# Mutating a nanobody against a Eubacteriales transcriptional regulator

The target was a transcriptional regulator from Eubacteriales, possibly a single domain of it.

Target sequence: MKEKLTGYLKMIGKNQGELAKILDIQENTLSFKINGKKDFKMSEMIAITKLIKTKLPNVTMDEIFFKQ

Starting nanobody, numbered sequentially along the chain: QVQLVESGGGLVQAGGSLRLSCAASGRTSSDYVYGWFRQAPGKEREIVGAITNQDGLTYYADSVRGRVTISRDYAQNTVYLQMNSLKPEDTAVYYCAAADADEFSFSNLFKDGYYWGQGTQVTVSS

Backbone model:
Amino acid sequence: MKEKLTGYLKMIGKNQGELAKILDIQENTLSFKINGKKDFKMSEMIAITKLIKTKLPNVTMDEIFFKQ
Amino acid sequence: QVQLVESGGGLVQAGGSLRLSCAASGRTSSDYVYGWFRQAPGKEREIVGAITNQDGLTYYADSVRGRVTISRDYAQNTVYLQMNSLKPEDTAVYYCAAADADEFSFSNLFKDGYYWGQGTQVTVSS
């Protein structure tokens, strides 16, 4: 999950700081979630998926969070 | 708070198709995620897939990917599970569930805090 999510963010030109702003959470909280130390809420996964789809419309929530 | 009723189960030949319905009533929310789960005899309940209420984003388990489609009828407050190319291994009780996207992570979708239907039996004969 970490590698896929980080890779997709890089592909759309976003970093973790920018994503934290979009989700309205602190950067350290986001870092914990990306590293698997805290779970994402479903609402956060939805927002991240919609963000990635703005440039990669065929990418699914599945591919970001759940597929190998 | 929300009541979920599954229907459409039954006996079907291998290779056949079946559409399950999940009617939602009572207090519903645009923030819900609806899930389809199944439990075969002697096995733990497993997710089949899910759909977000507001945005229609879908998830499918690997065991059914490519063979099922989850969709919504917003006017009737109903979630569908279309299953194609059915196999005897798909024999199970199928359950509809609802969870609040703001309160639950996806990893917790298998735990307490869901609203669950009573289930509908699907039997696939060889």
């Amino acid at each position: 999950m970490k590698e896929k999510l980080t890779g997709y963010l890089k592909m759309i030109g976003k970093n973790q700081g920018e994503l934290a702003k979009i989700l309205d959470i602190q950067e350290n909280t986001l870092s914990f979630k990306i590293n698997g130390k805290k779970d994402f809420k479903m609402s956060e996964m939805i927002a991240i998926t919609k963000l990635i789809k703005t440039k990669l419309p065929n990418v699914t929530m599945d591919e970001i969070f759940f597929k190998q | 708070q929300v009541q979920l009723v599954e229907s459409g189960g039954g006996l079907v030949q291998a290779g056949g198709s079946l559409r399950l319905s999940c009617a939602a009533s009572g207090r519903t929310s645009s923030d819900y995620v609806y899930g389809w789960f199944r439990q075969a005899p002697g096995k733990e309940r497993e997710i089949v897939g899910a759909i977000t209420n507001q945005d229609g984003l879908t998830y499918y388990a690997d065991s059914v990917r490519g063979r099922v489609t989850i969709s919504r009828d917003y006017a009737q407050n109903t979630v569908y599970l279309q299953m194609n190319s059915l196999k005897p291994e798909d024999t199970a009780v199928y359950y509809c569930a609802a969870a609040d996207a703001d309160e639950f992570s996806f990893s917790n979708l298998f735990k307490d805090g869901y609203y669950w239907g009573q289930g509908t039996q699907v039997t696939v004969s060889s």

All structures and binding effects described here were computed rather than measured.

## T52->I

Consider T52->I in the binder's CDR2, which tended to worsen predicted binding. The mutation replaced a hydroxyl with a larger hydrocarbon branch. Neither version could be placed reliably on the target, so contacts could not explain the loss, and the starting design remained the baseline.

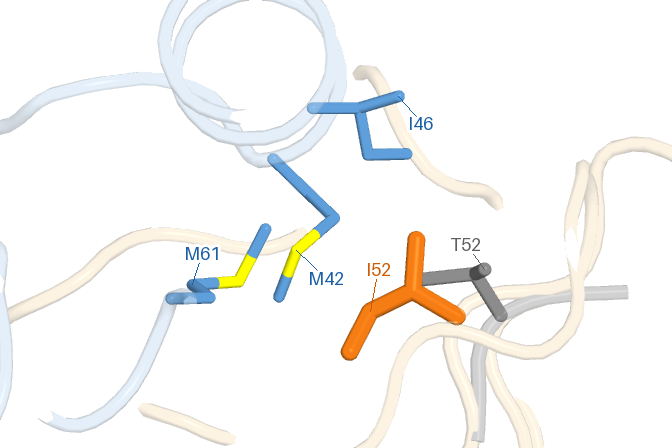
T52->I is shown near target M42, I46 and M61, with the old side chain gray, the new one orange and target residues blue. Here and below, any dashes link polar atoms that lie close in one sampled model; the text counts only contacts that most of the models share.

## F106->I

With F106->I engineered into CDR3, the target was expected to find the binder an essentially unchanged partner. An aliphatic side chain replaced an aromatic one, but the binding position stayed uncertain. The baseline was kept.

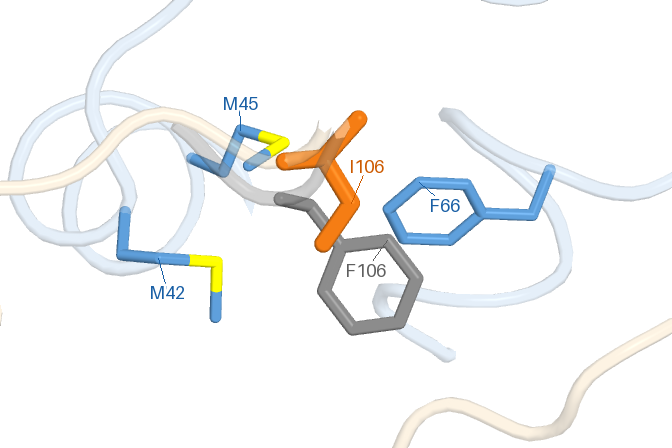
F106->I is shown with target M42, M45 and F66.

## D102->M

For D102->M, predicted binding stayed about level with the baseline. Exchanging this CDR3 carboxylate for a flexible hydrophobic chain still left the complex poorly defined, and the mutation was dropped.

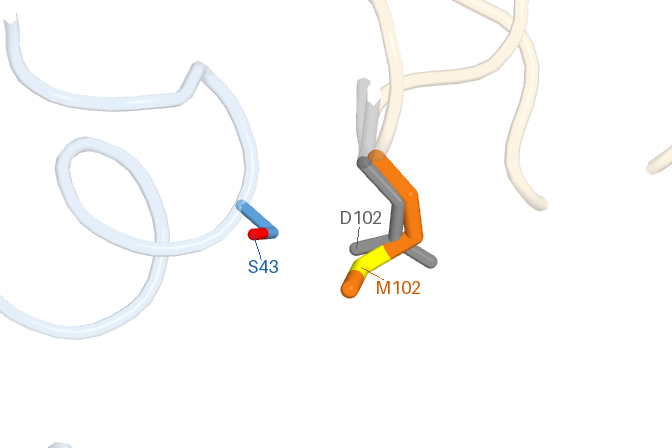
D102->M is shown beside target S43.

## V33->A

Per the model, V33->A probably lowered affinity. It trimmed a branched CDR1 side chain to a methyl group. With neither complex dependably modelled, the cause was unclear, and valine stayed.

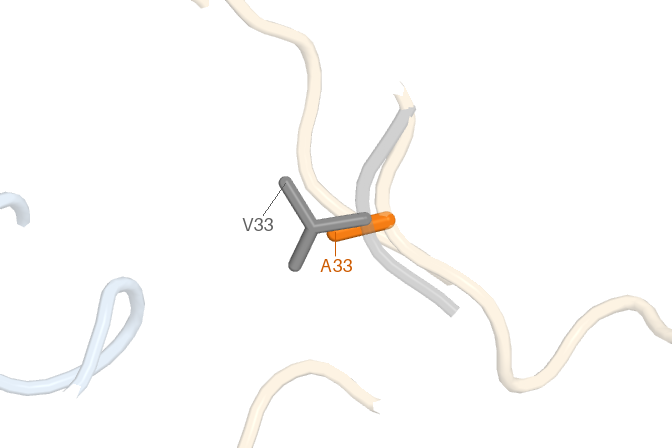
V33->A is shown with the old binder laid onto the new pose and no target residue close enough to draw.

## L57->F

The CDR2 mutation L57->F tended to improve predicted binding. Where the leucine version had no settled orientation, the candidate took up a defined one, with F57 against target I46, T49, K50, K53 and M61. A broad ring plausibly suited this helical patch of hydrophobic groups and lysine carbon chains. The candidate became the baseline.

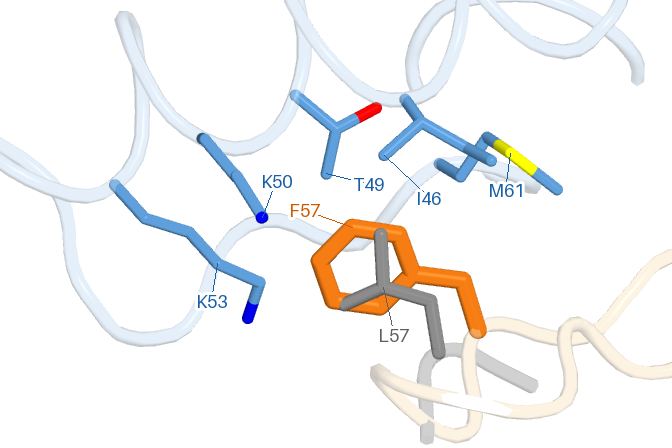
L57->F is shown among target I46, T49, K50, K53 and M61.

## F106->V

Once F106->V was introduced, the binder was predicted to hold the target about as well as before. Both side chains touched target F66, suggesting that this contact did not require an aromatic ring. The baseline was unchanged.

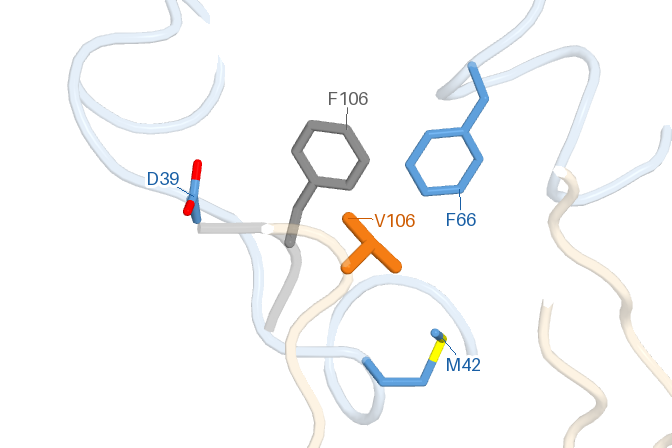
F106->V is shown with target D39, M42 and F66.

## S105->R and F106->W

For S105->R with F106->W, computed binding deteriorated relative to the baseline. Binder S105 had made no consistent target contact, while F106 had rested on target F66. With both enlarged, the binding position became uncertain. Crowding in CDR3 was possible, but neither mutation could be blamed individually, and both were discarded.

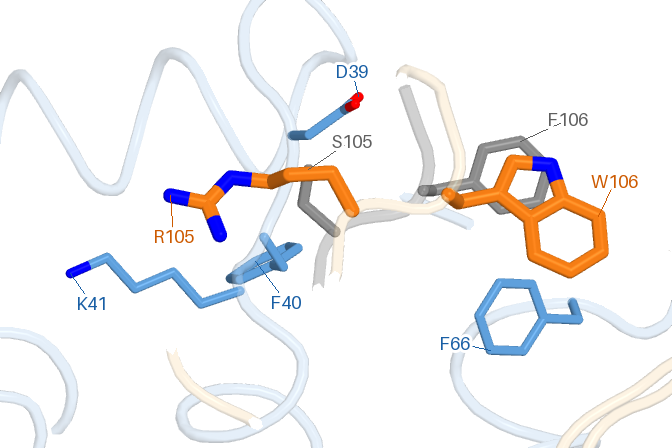
S105->R and F106->W are shown near target D39, F40, K41 and F66.

## T52->M

According to the model, T52->M probably lowered affinity sharply. Binder T52 had nestled against target M42 and I46, whereas the methionine candidate had no reliable placement. Since isoleucine had also fared worse, the site seemed to favor threonine's compactness or its hydroxyl over a larger hydrophobic group. Threonine was retained.

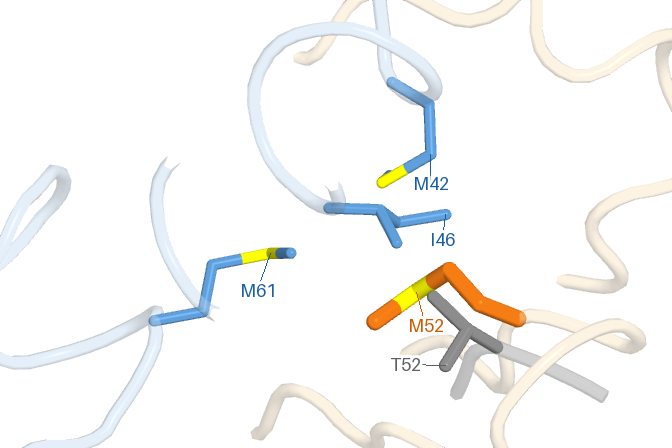
T52->M is shown with target M42, I46 and M61.

## T58->N and A101->L

Take T58->N together with A101->L, a pair that greatly worsened predicted binding. In CDR2, T58 had only grazed target M61 and D62. In CDR3, A101 had lain against target M42 and S43, forming a backbone-to-backbone hydrogen bond with S43. The candidate lost its defined orientation and was set aside. Leucine may have been too bulky for so close an approach, although the asparagine could also have contributed.

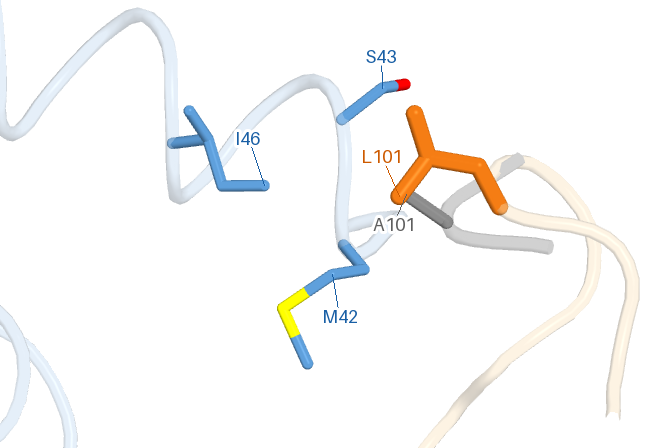
A101->L is shown with target M42, S43 and I46.

## A101->S and F106->P

When A101->S and F106->P were built in, the target was expected to find the binder a tighter partner. S101 kept alanine's contacts, and its backbone now hydrogen-bonded to the backbone of target M42 as well as S43. P106 touched target M45 in addition to F66. Elsewhere, binder Y59 gained contacts with target M42, M61 and D62.

A small residue at 101 and a rigid proline at 106 may have helped CDR3 seat more closely, but their contributions could not be separated. Both entered the baseline.

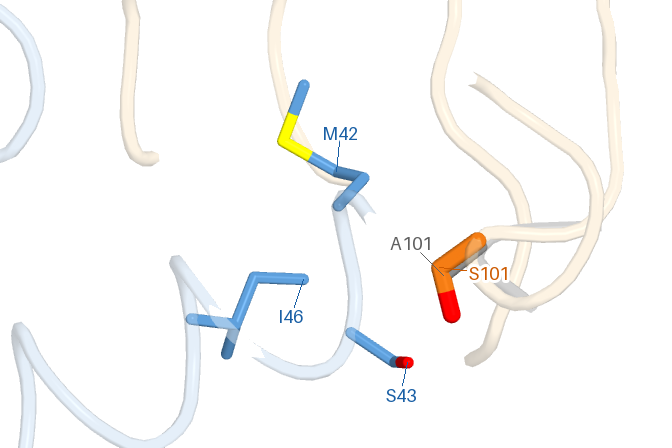
A101->S is shown with target M42, S43 and I46.

## F104->N

For F104->N in CDR3, modelled binding fell far below the baseline. F104 had both leaned on target M42 and shared a backbone-to-backbone hydrogen bond with it. The asparagine candidate could not be positioned reliably. Asparagine offers the same backbone groups, so the ring had probably supplied essential hydrophobic contact or supported the loop's shape. Phenylalanine stayed.

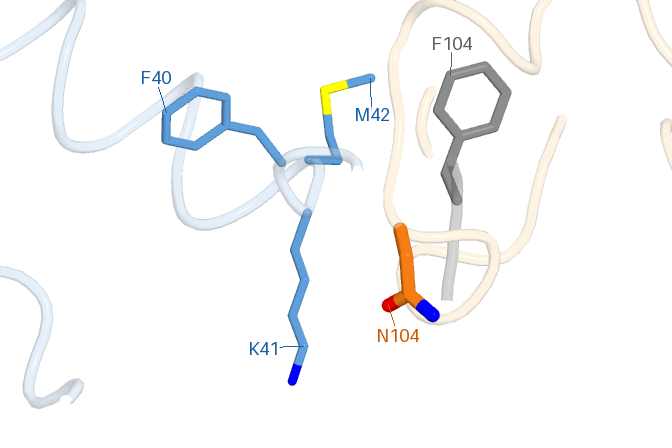
F104->N is shown with target F40, K41 and M42.

## T58->V

By the model's estimate, T58->V probably reduced affinity. Both residues only brushed target M61 and D62, so the contacts did not explain the decline. Valine resembles threonine in shape, which hinted at a role for the lost hydroxyl. The baseline stood.

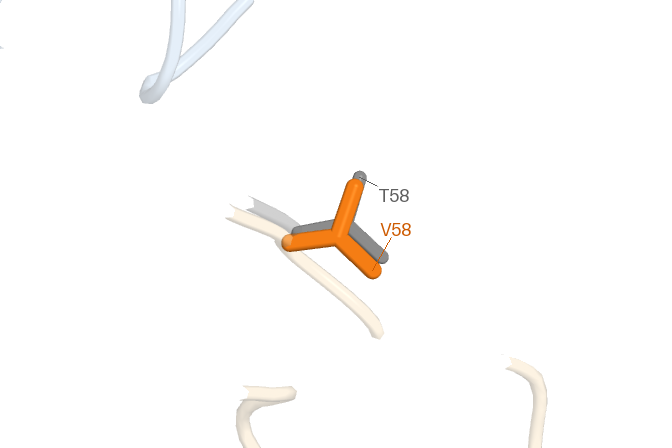
T58->V is shown with no target residue close enough to draw.

## Y59->N

Consider Y59->N in CDR2, which weakened predicted binding severely. The tyrosine had spanned target M42, M61, D62 and F66, and without it the complex became ill defined. A short polar amide presumably could not cover this largely hydrophobic surface. The mutation was rejected.

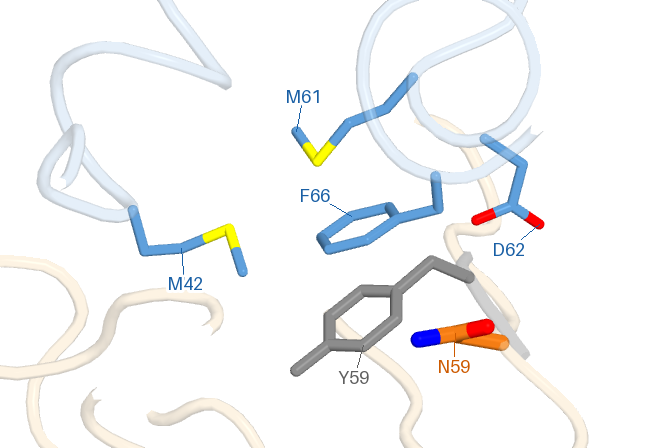
Y59->N is shown with target M42, M61, D62 and F66.

## F57->M

With F57->M in place, the binder was predicted to be a much looser partner. Methionine still met target I46, T49, K50 and M61 but no longer reached K53. A new hydrogen bond from binder R65 to the backbone of target F66 evidently did not compensate. Given leucine's earlier showing, the site appeared to need a flat, rigid ring rather than hydrophobicity alone. F57 was kept.

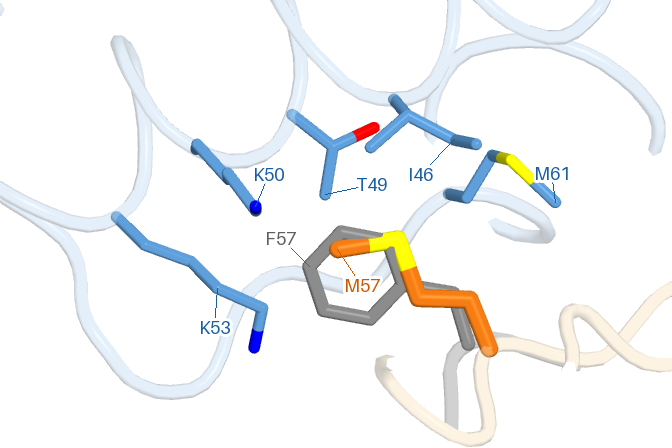
F57->M is shown among target I46, T49, K50, K53 and M61.

## Y59->Q

For Y59->Q, computed binding deteriorated steeply against the baseline. Glutamine kept the contact with target F66 but lost those with M42, M61 and D62. Both amides had now fared poorly, suggesting that extra length could not replace tyrosine's aromatic surface. Y59 remained.

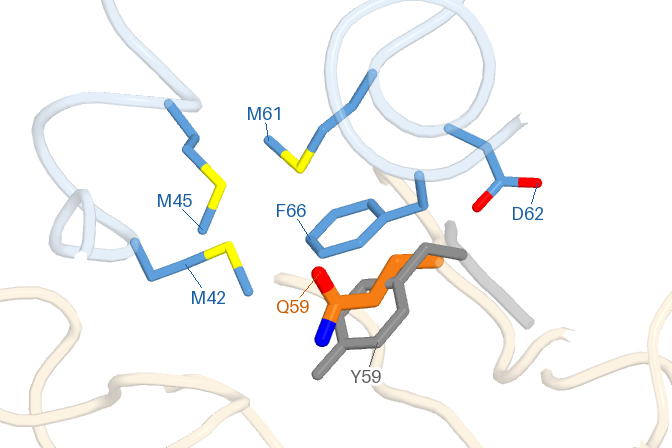
Y59->Q is shown with target M42, M45, M61, D62 and F66.

## T28->I

Per the model, T28->I probably boosted affinity. This CDR1 position made no persistent contact with the target as either threonine or isoleucine, so the contacts left the gain unexplained. The candidate became the baseline.

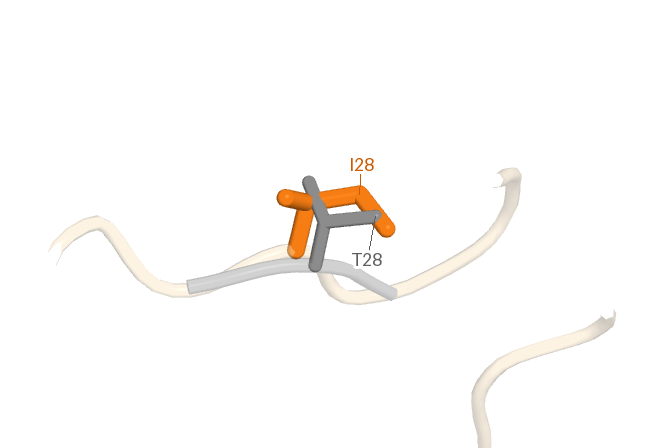
T28->I is shown with no target residue close enough to draw.

## S105->T

The mutation S105->T tended to leave predicted binding about where it was. In the baseline, serine hydrogen-bonded to target D39, whereas threonine simply lay against that residue. This particular hydrogen bond therefore seemed replaceable. The mutation was not carried forward.

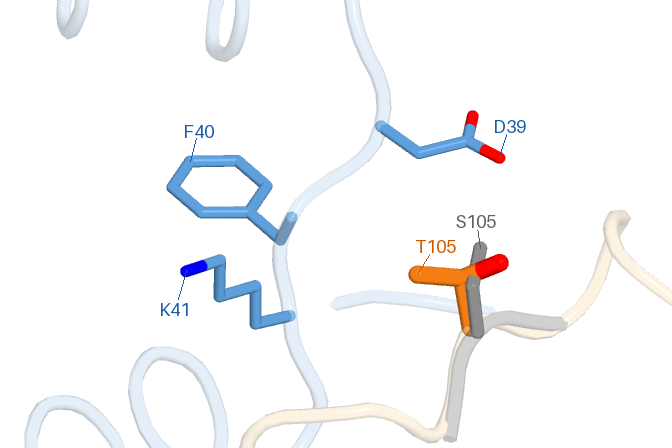
S105->T is shown with target D39, F40 and K41.

## The resulting design

The best design carried T28->I, L57->F, A101->S and F106->P. It was predicted to bind far better than the starting nanobody, although confidence in its modelled interface was only moderate.

Final sequence: QVQLVESGGGLVQAGGSLRLSCAASGRISSDYVYGWFRQAPGKEREIVGAITNQDGFTYYADSVRGRVTISRDYAQNTVYLQMNSLKPEDTAVYYCAAADSDEFSPSNLFKDGYYWGQGTQVTVSS

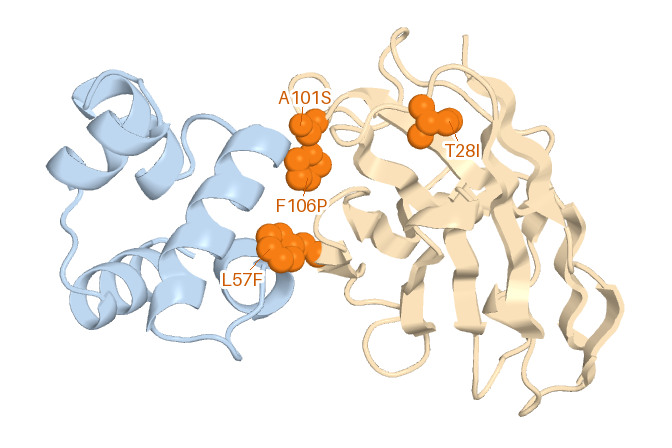
The whole final complex is shown with the target pale blue, the binder pale orange and side chains that differ from the start as orange spheres.

## What the target wants from a binder

The predictions favored aromatic side chains at binder positions 57, 59 and 104. F57 covered target I46, T49, K50, K53 and M61, while Y59 spanned M42, M61, D62 and F66. Target M42 was a focal point, also meeting binder V33, T52, S101 and F104.

In CDR3, they favored a small serine at 101 paired with proline at 106, which lay against target M45 and F66. The backbones of binder S101 and F104 hydrogen-bonded to the target backbone around M42 and S43. Serine and threonine served about equally at 105.

Polar contacts completed the modelled interface. Binder D55 and R65 formed salt bridges with target K50 and D62, respectively, and the backbone of binder Y60 hydrogen-bonded to D62. Binder D102 hydrogen-bonded to target S43, and binder S105 and S107 to target D39. Most of these interactions were never tested individually. Isoleucine at binder position 28 was also favored, without an evident contact.

The predictions argued against aliphatic chains at binder position 57, amides at 59 or 104, larger hydrophobic groups at 52, alanine at 33 and valine at 58. They also disfavored the combinations S105->R with F106->W and T58->N with A101->L.